Mutating a minibinder against a Bacteroidales Ig-like domain

Target, from a bacterial Ig-like domain-containing protein of Bacteroidales: MLETYINSLDIRMELEDSIFSMYPDTLHMNIINNSDYKLLTGSRYSMKYFESGIWKSISQLENTIWADVEIPVDPQSSRGSDAILFIRNLKPGRYRIEKEFSIVIPTIKRSPNNIRITLSDEFILK

Starting minibinder, 84 residues: SQERKIIIDTDLPAEEQIIQIDFVINVLSSPSAPEEIRAKDFDGIEKIVTKEEMIEILKDLKARTILEGAIKADNPMEVTLPLR

Here is the predicted structure of the unmutated complex.
Amino acid sequence: MLETYINSLDIRMELEDSIFSMYPDTLHMNIINNSDYKLLTGSRYSMKYFESGIWKSISQLENTIWADVEIPVDPQSSRGSDAILFIRNLKPGRYRIEKEFSIVIPTIKRSPNNIRITLSDEFILK
Amino acid sequence: SQERKIIIDTDLPAEEQIIQIDFVINVLSSPSAPEEIRAKDFDGIEKIVTKEEMIEILKDLKARTILEGAIKADNPMEVTLPLR
């Protein structure tokens, strides 16, 4: 039966460790691309913390100068990605790290209009 | 908890907007897609819908785009798959 092809889009970003009893210098992540699409990302990430039932942005990252790099993740592969934490005075709590990716669609010749997707994962600082 | 947020842009030619819409429909049609979808429409209004409801919204949007041209708005549409 040829008429249906299921696109699971099994693309995820996972932290190697999700619970910290001390403030980490670096978050070690893996980008898992179990899809047939090439992904593109850069060095930028953002973070949020969970407080009073809502996710709040961590504004210290808004003033960061991010290197202008293009980082590919090939189809059916994975790639390590490290986030250096420049943020000071993090309180114990529940955090989320987010990264933006572009999914490259072969029929679109210029990447700026490809599919944009944000991947995230959570960690706890005790 | 891992989250996947997919963007449908407003400042694109209609055929490219249709490609984005079709991509999201295809993802939501997977059995592995979560049953609850967080949708933010072009007016910035956020609501929780089922994946079936989201697919119908996207089919209607595609039909509108085909008939009337690309949707122009101040905000993109966001489709969030909040859990795996």

The site centred on the target strand running from Asn113 to Glu122. The binder's first strand paired with it, Glu3, Lys5 and Ile7 forming backbone hydrogen bonds with target Ser120, Thr118 and Arg116, respectively. Salt bridges joined binder Glu3 to target Arg96 and binder Asp9 to target Arg116. Alongside, the binder's first helix lay against a largely hydrophobic target surface formed by Leu9, Tyr37, Ile103, Ile105 and Ile115. All structures and binding outcomes described here were computed, and none was measured.

Mutating binder isoleucine 7 to tyrosine increased predicted affinity greatly. Isoleucine had rested against target Arg116. Tyrosine kept that contact and the backbone pairing, extended across target Ile117 and Thr118, and hydrogen-bonded to Thr118, against which binder Lys5 no longer packed. Binder Gln2 also gained a hydrogen bond to target Glu14. A broad ring with a polar tip probably suited this partly polar strand surface. The variant became the parent, the design on which further mutations were made.

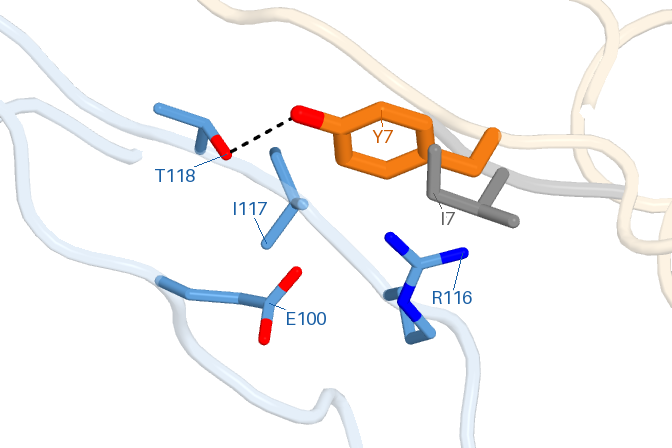
Isoleucine 7 (gray) to tyrosine (orange), with target Glu100, Arg116, Ile117 and Thr118 in blue. Only one of the repeated predictions is pictured each time, with dashes for its possible hydrogen bonds; the text follows the consensus of the predictions, so the two can differ.

Changing isoleucine 19 to tyrosine together with proline 31 to phenylalanine was predicted to be tolerated, leaving the rank about the same. On the helix, residue 19 exchanged contact with target Asn113 for packing against Ile105 and Ile115. In the following loop, residue 31 only grazed the target, at Ile6 before and Ser8 afterwards. The larger side chains brought no net benefit and were not kept.

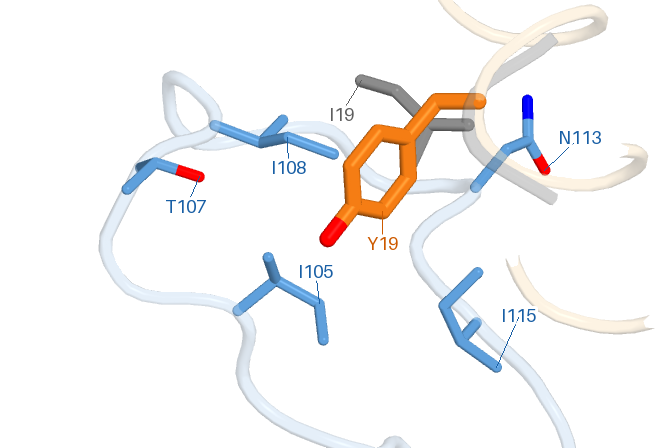
Isoleucine 19 to tyrosine, near target Ile105, Asn113 and Ile115.

Computed binding went down when lysine 5 was mutated to glutamine. This strand residue kept its backbone bond to target Thr118, and a positive charge close to target Lys48 disappeared, which might have been expected to help. The local contacts therefore did not explain the result, although binder Gln2 and Arg4 lost hydrogen bonds to target Glu14 and the Ser8 backbone, respectively. Lysine stayed.

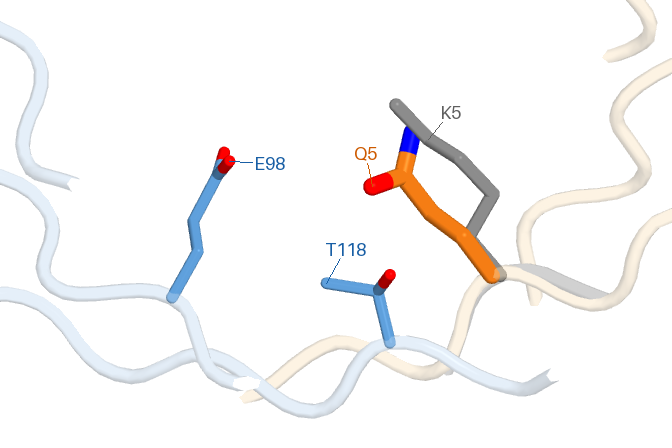
Lysine 5 to glutamine, with target Glu98 and Thr118.

The variant with phenylalanine 23 mutated to glycine ranked far lower than the parent. The ring had projected from the helix into the patch made by target Leu9, Tyr37, Ile103, Ile105 and Ile115, and without it the binder could not be placed reliably. Glycine has no side chain to cover such a surface and also tends to destabilize helices, so both effects may have contributed.

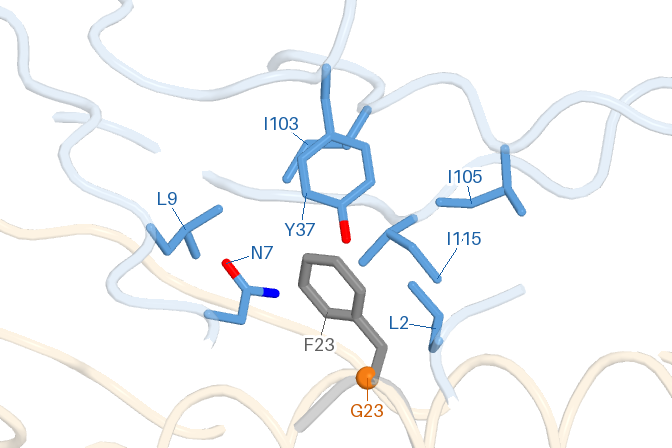
Phenylalanine 23 to glycine, overlaid on the parent's pose, with target Leu9, Tyr37, Ile103, Ile105 and Ile115.

Mutation of lysine 5 to phenylalanine was predicted to be severely damaging. Whereas lysine had paired through its backbone with target Thr118, this variant gave no dependable model of the complex. There were thus no new contacts from which to read a cause, and the parent was retained.

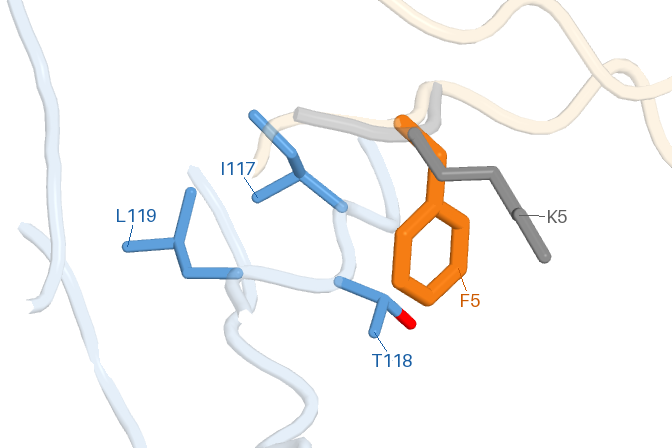
Lysine 5 to phenylalanine, overlaid on the parent's pose, beside target Ile117, Thr118 and Leu119.

Predicted affinity was lower for a variant combining tyrosine 7 to threonine with asparagine 26 to alanine. Threonine preserved the contacts with target Arg116 but gave up those with Ile117 and Thr118. On the helix, where asparagine had only brushed target Asn7, alanine packed against target Tyr5 and Ile6 and formed a backbone bond with the latter. Losing the tyrosine plausibly outweighed these gains, though the mutations were not tested separately. Neither was kept.

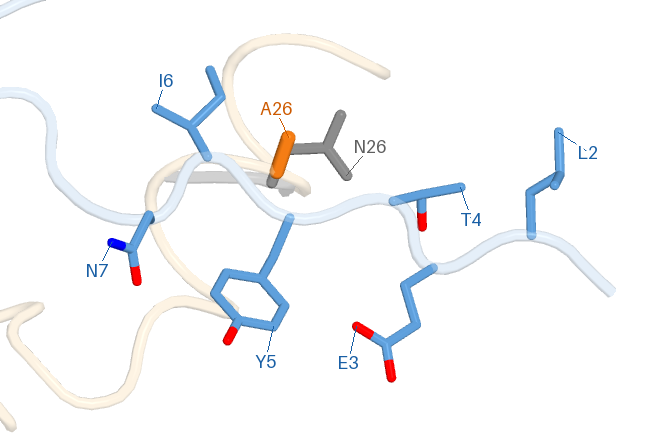
Asparagine 26 to alanine, beside target Tyr5, Ile6 and Asn7.

Changing glutamate 3 to tryptophan decreased predicted affinity. The indole spread over target Arg96, Glu98, Thr118 and Ser120, and the residue still hydrogen-bonded to Ser120. However, the salt bridge to Arg96 and the backbone pairing with Ser120 were both gone. Wider coverage apparently could not replace a complementary charge and regular strand pairing, and glutamate remained.

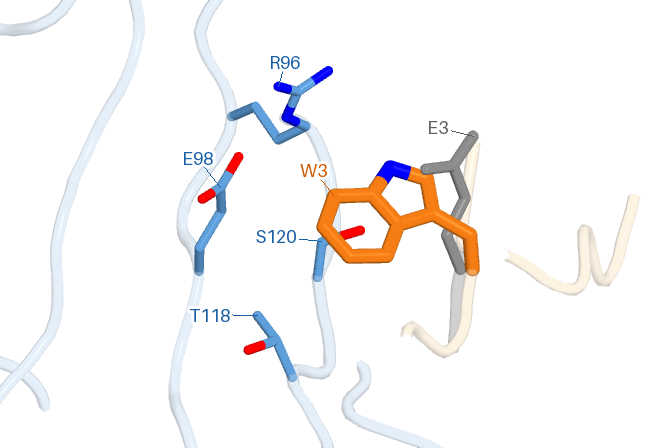
Glutamate 3 to tryptophan, with target Arg96, Glu98, Thr118 and Ser120.

With isoleucine 6 mutated to asparagine, computed binding went down sharply. Isoleucine had packed against target Ile117 from within the paired strand, while the variant had no trustworthy bound arrangement. Asparagine is polar and favors strands much less than isoleucine does, so it may have disturbed both the hydrophobic contact and the strand that presented it.

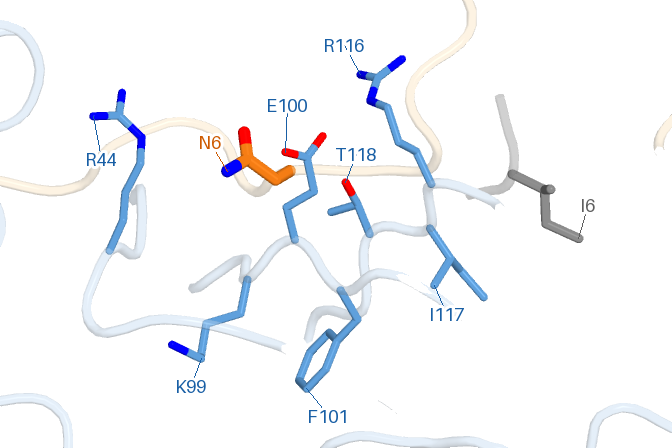
Isoleucine 6 to asparagine, overlaid on the parent's pose, near target Phe101, Arg116, Ile117 and Thr118.

Mutating serine 1 to glutamine left predicted affinity essentially unchanged. A hydrogen bond to target Glu122 gave way to packing against the same residue. Chain ends are often mobile and exposed to water, which may be why the exchange mattered little. The parent kept its serine.

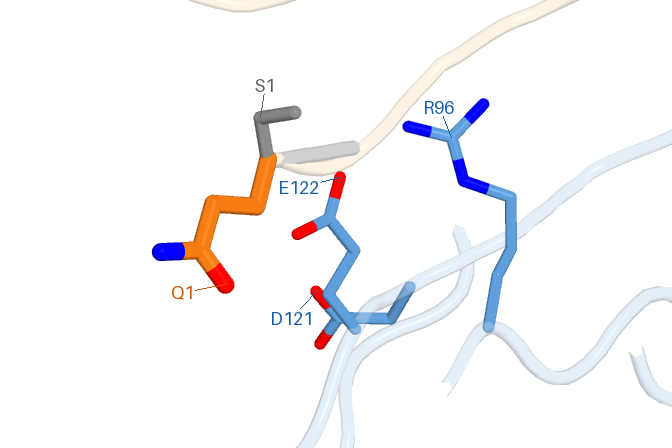
Serine 1 to glutamine, near target Arg96, Asp121 and Glu122.

The combination of glutamine 20 to serine and serine 30 to glutamine was predicted to be advantageous. Shortening helix residue 20 left it scarcely in contact with target Ile115. Loop residue 30, which had skimmed target Ile6, Asn7 and Ser8, now packed against Leu9, while binder Phe23 lost its contact with target Ile105. The longer reach of Gln30 may have helped, but the gain could not be assigned to either mutation alone. Both passed into the new parent.

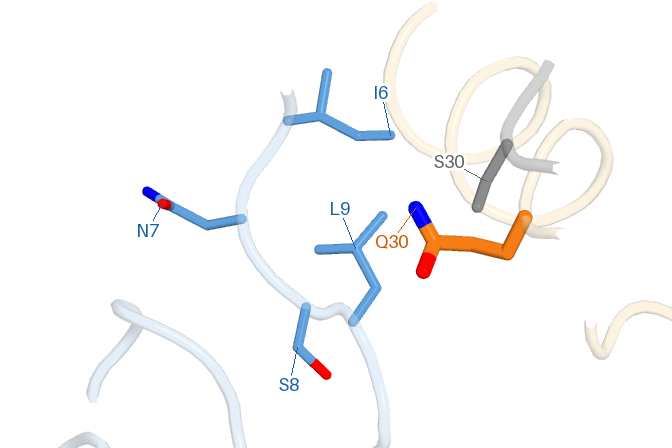
Serine 30 to glutamine, with target Ile6, Asn7, Ser8 and Leu9.

Against this parent, lysine 5 to isoleucine ranked lower. The backbone bond to target Thr118 persisted and some contacts formed elsewhere, although binder Gln30 came away from target Leu9. Isoleucine ordinarily suits a strand, yet polar, aromatic and branched replacements had now all fared worse than lysine. The contacts offered no clear reason for that preference.

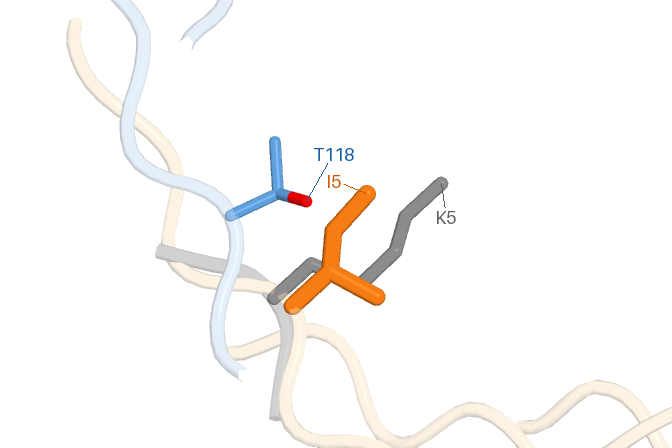
Lysine 5 to isoleucine, opposite target Thr118.

Predicted affinity decreased when tyrosine 7 to leucine was paired with the reversion of glutamine 30 to serine. Leucine held on to target Arg116 but neither reached Ile117 nor hydrogen-bonded to Thr118, and serine withdrew from target Leu9. Either change could have been responsible, and both were discarded. Like isoleucine and threonine, leucine reproduced only part of the tyrosine's interactions.

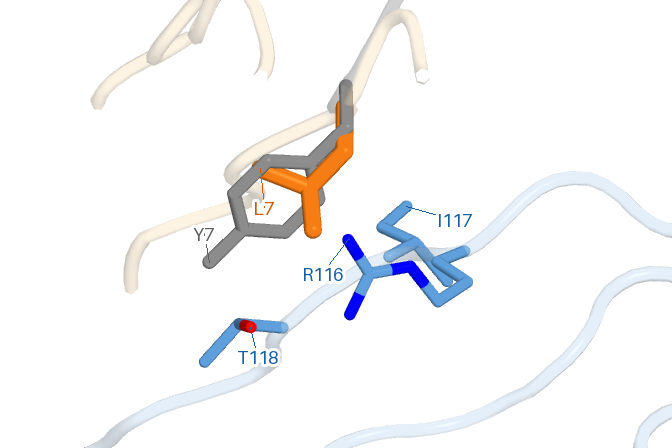
Tyrosine 7 to leucine, with target Arg116, Ile117 and Thr118.

Arginine 4 to isoleucine was predicted to be tolerated, with no clear gain or loss. From the binder strand, arginine had hydrogen-bonded to the backbone of target Leu9 and Ile11 and leaned on Leu119. Isoleucine instead made nonpolar contacts with target Leu9, Ile117 and Leu119. The losses, which included the backbone pairing of binder Glu3 with target Ser120, may have cancelled the benefit of this packing. The parent was unchanged.

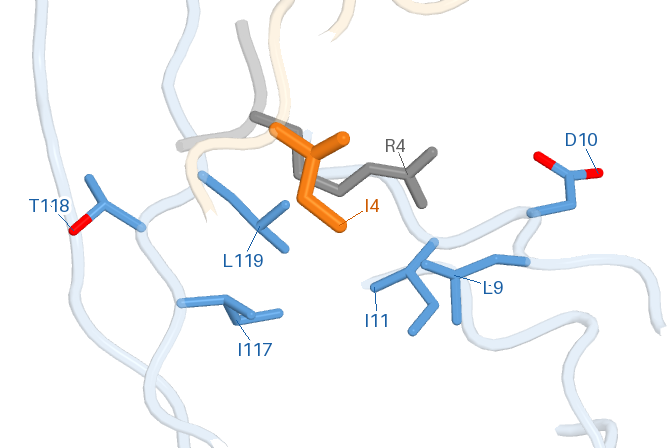
Arginine 4 to isoleucine, among target Leu9, Ile11, Ile117 and Leu119.

Arginine 4 to methionine made computed binding go up. Methionine also gave up the arginine's hydrogen bonds and packed against target Ile117 and Leu119, but here binder Glu3 stayed paired with target Ser120. Target Arg96 gained packing from Glu3 and hydrogen bonds from binder Ser1, while binder Gln30 ceased packing against target Leu9. A flexible, unbranched side chain perhaps fitted this hydrophobic spot without straining the strand. This variant became the parent.

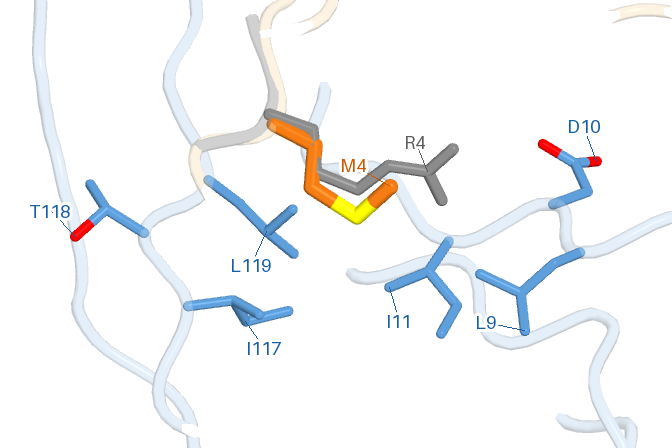
Arginine 4 to methionine, among target Leu9, Ile11, Ile117 and Leu119.

Mutating glutamine 2 to methionine lowered predicted affinity. Glutamine, just ahead of the binder strand, had touched target Glu14 and Asp121 and hydrogen-bonded to Glu14. Methionine, whose side chain cannot donate such a bond, kept only the Asp121 contact. Neighbouring Ser1 also lost its hydrogen bonds to target Arg96 and Glu122, suggesting that the amide had helped position the binder's N terminus. Glutamine was retained.

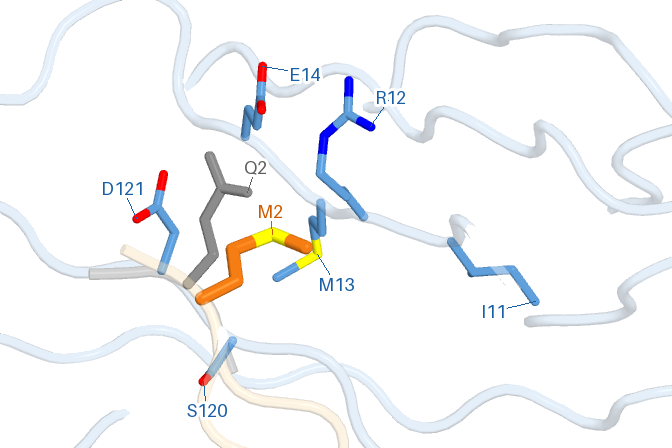
Glutamine 2 to methionine, near target Glu14, Ser120 and Asp121.

Glutamine 2 to tryptophan, made together with glutamate 15 to arginine, was predicted to be strongly damaging. Tryptophan left target Glu14 and Asp121 for Leu119, and binder Ser1 again lost its hydrogen bonds. Helix residue 15 stayed at the fringe, grazing target Thr107 in place of Lys109. The contacts pointed toward position 2, but a cost from the charge reversal could not be excluded.

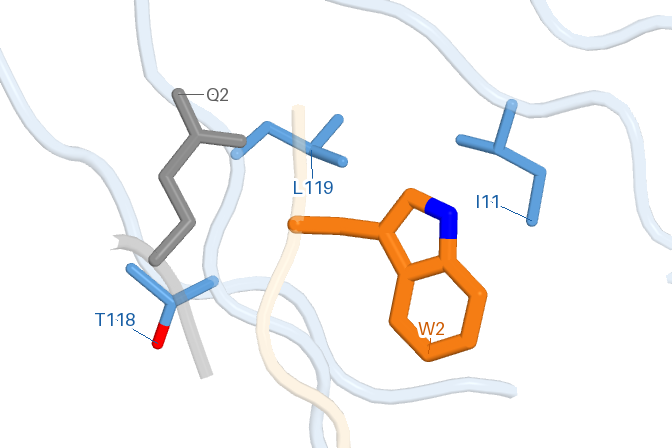
Glutamine 2 to tryptophan, with the parent overlaid on the variant's pose, near target Ile11, Thr118 and Leu119.

The best design overall carried arginine 4 to methionine, isoleucine 7 to tyrosine, glutamine 20 to serine and serine 30 to glutamine. Its predicted affinity was far higher than that of the starting design, and its interface was modelled with confidence. In that model, binder Gln30 hydrogen-bonded to the backbone of target Leu9.

Final sequence: SQEMKIYIDTDLPAEEQIISIDFVINVLSQPSAPEEIRAKDFDGIEKIVTKEEMIEILKDLKARTILEGAIKADNPMEVTLPLR

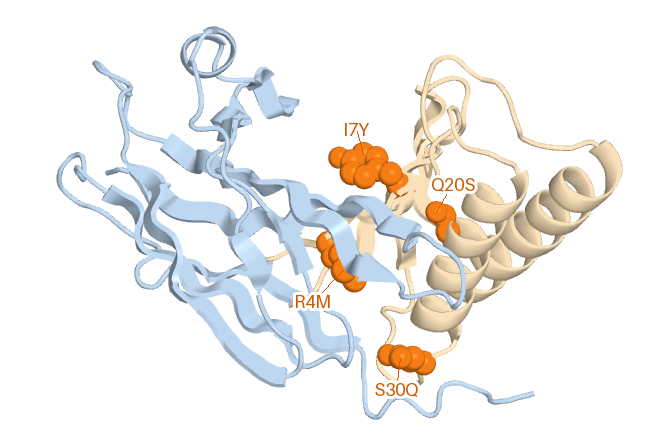
The final complex, with the target in pale blue, the binder in pale orange and the mutated side chains as orange spheres.

For this target, the predictions favored a binder strand paired with the Arg116 to Ser120 segment, supported by a helix placing binder Phe23 in the adjacent hydrophobic patch. Along the binder, they favored Gln2 as a hydrogen-bond donor to target Glu14, an acidic Glu3 opposite target Arg96, and nonpolar Met4 and Ile6 against target Ile117, with Met4 also meeting Leu119. Tyrosine was preferred at binder position 7, where it both covered the target strand and hydrogen-bonded to Thr118, and lysine at position 5, for reasons that remained unclear. Binder Ser20 and Gln30 were favored as a pair, while positions 1, 19 and 31 tolerated the changes tried. The predictions argued against removing the Phe23 ring, making position 6 polar, replacing Lys5, or trading the polar interactions of positions 2 and 3 for hydrophobic bulk.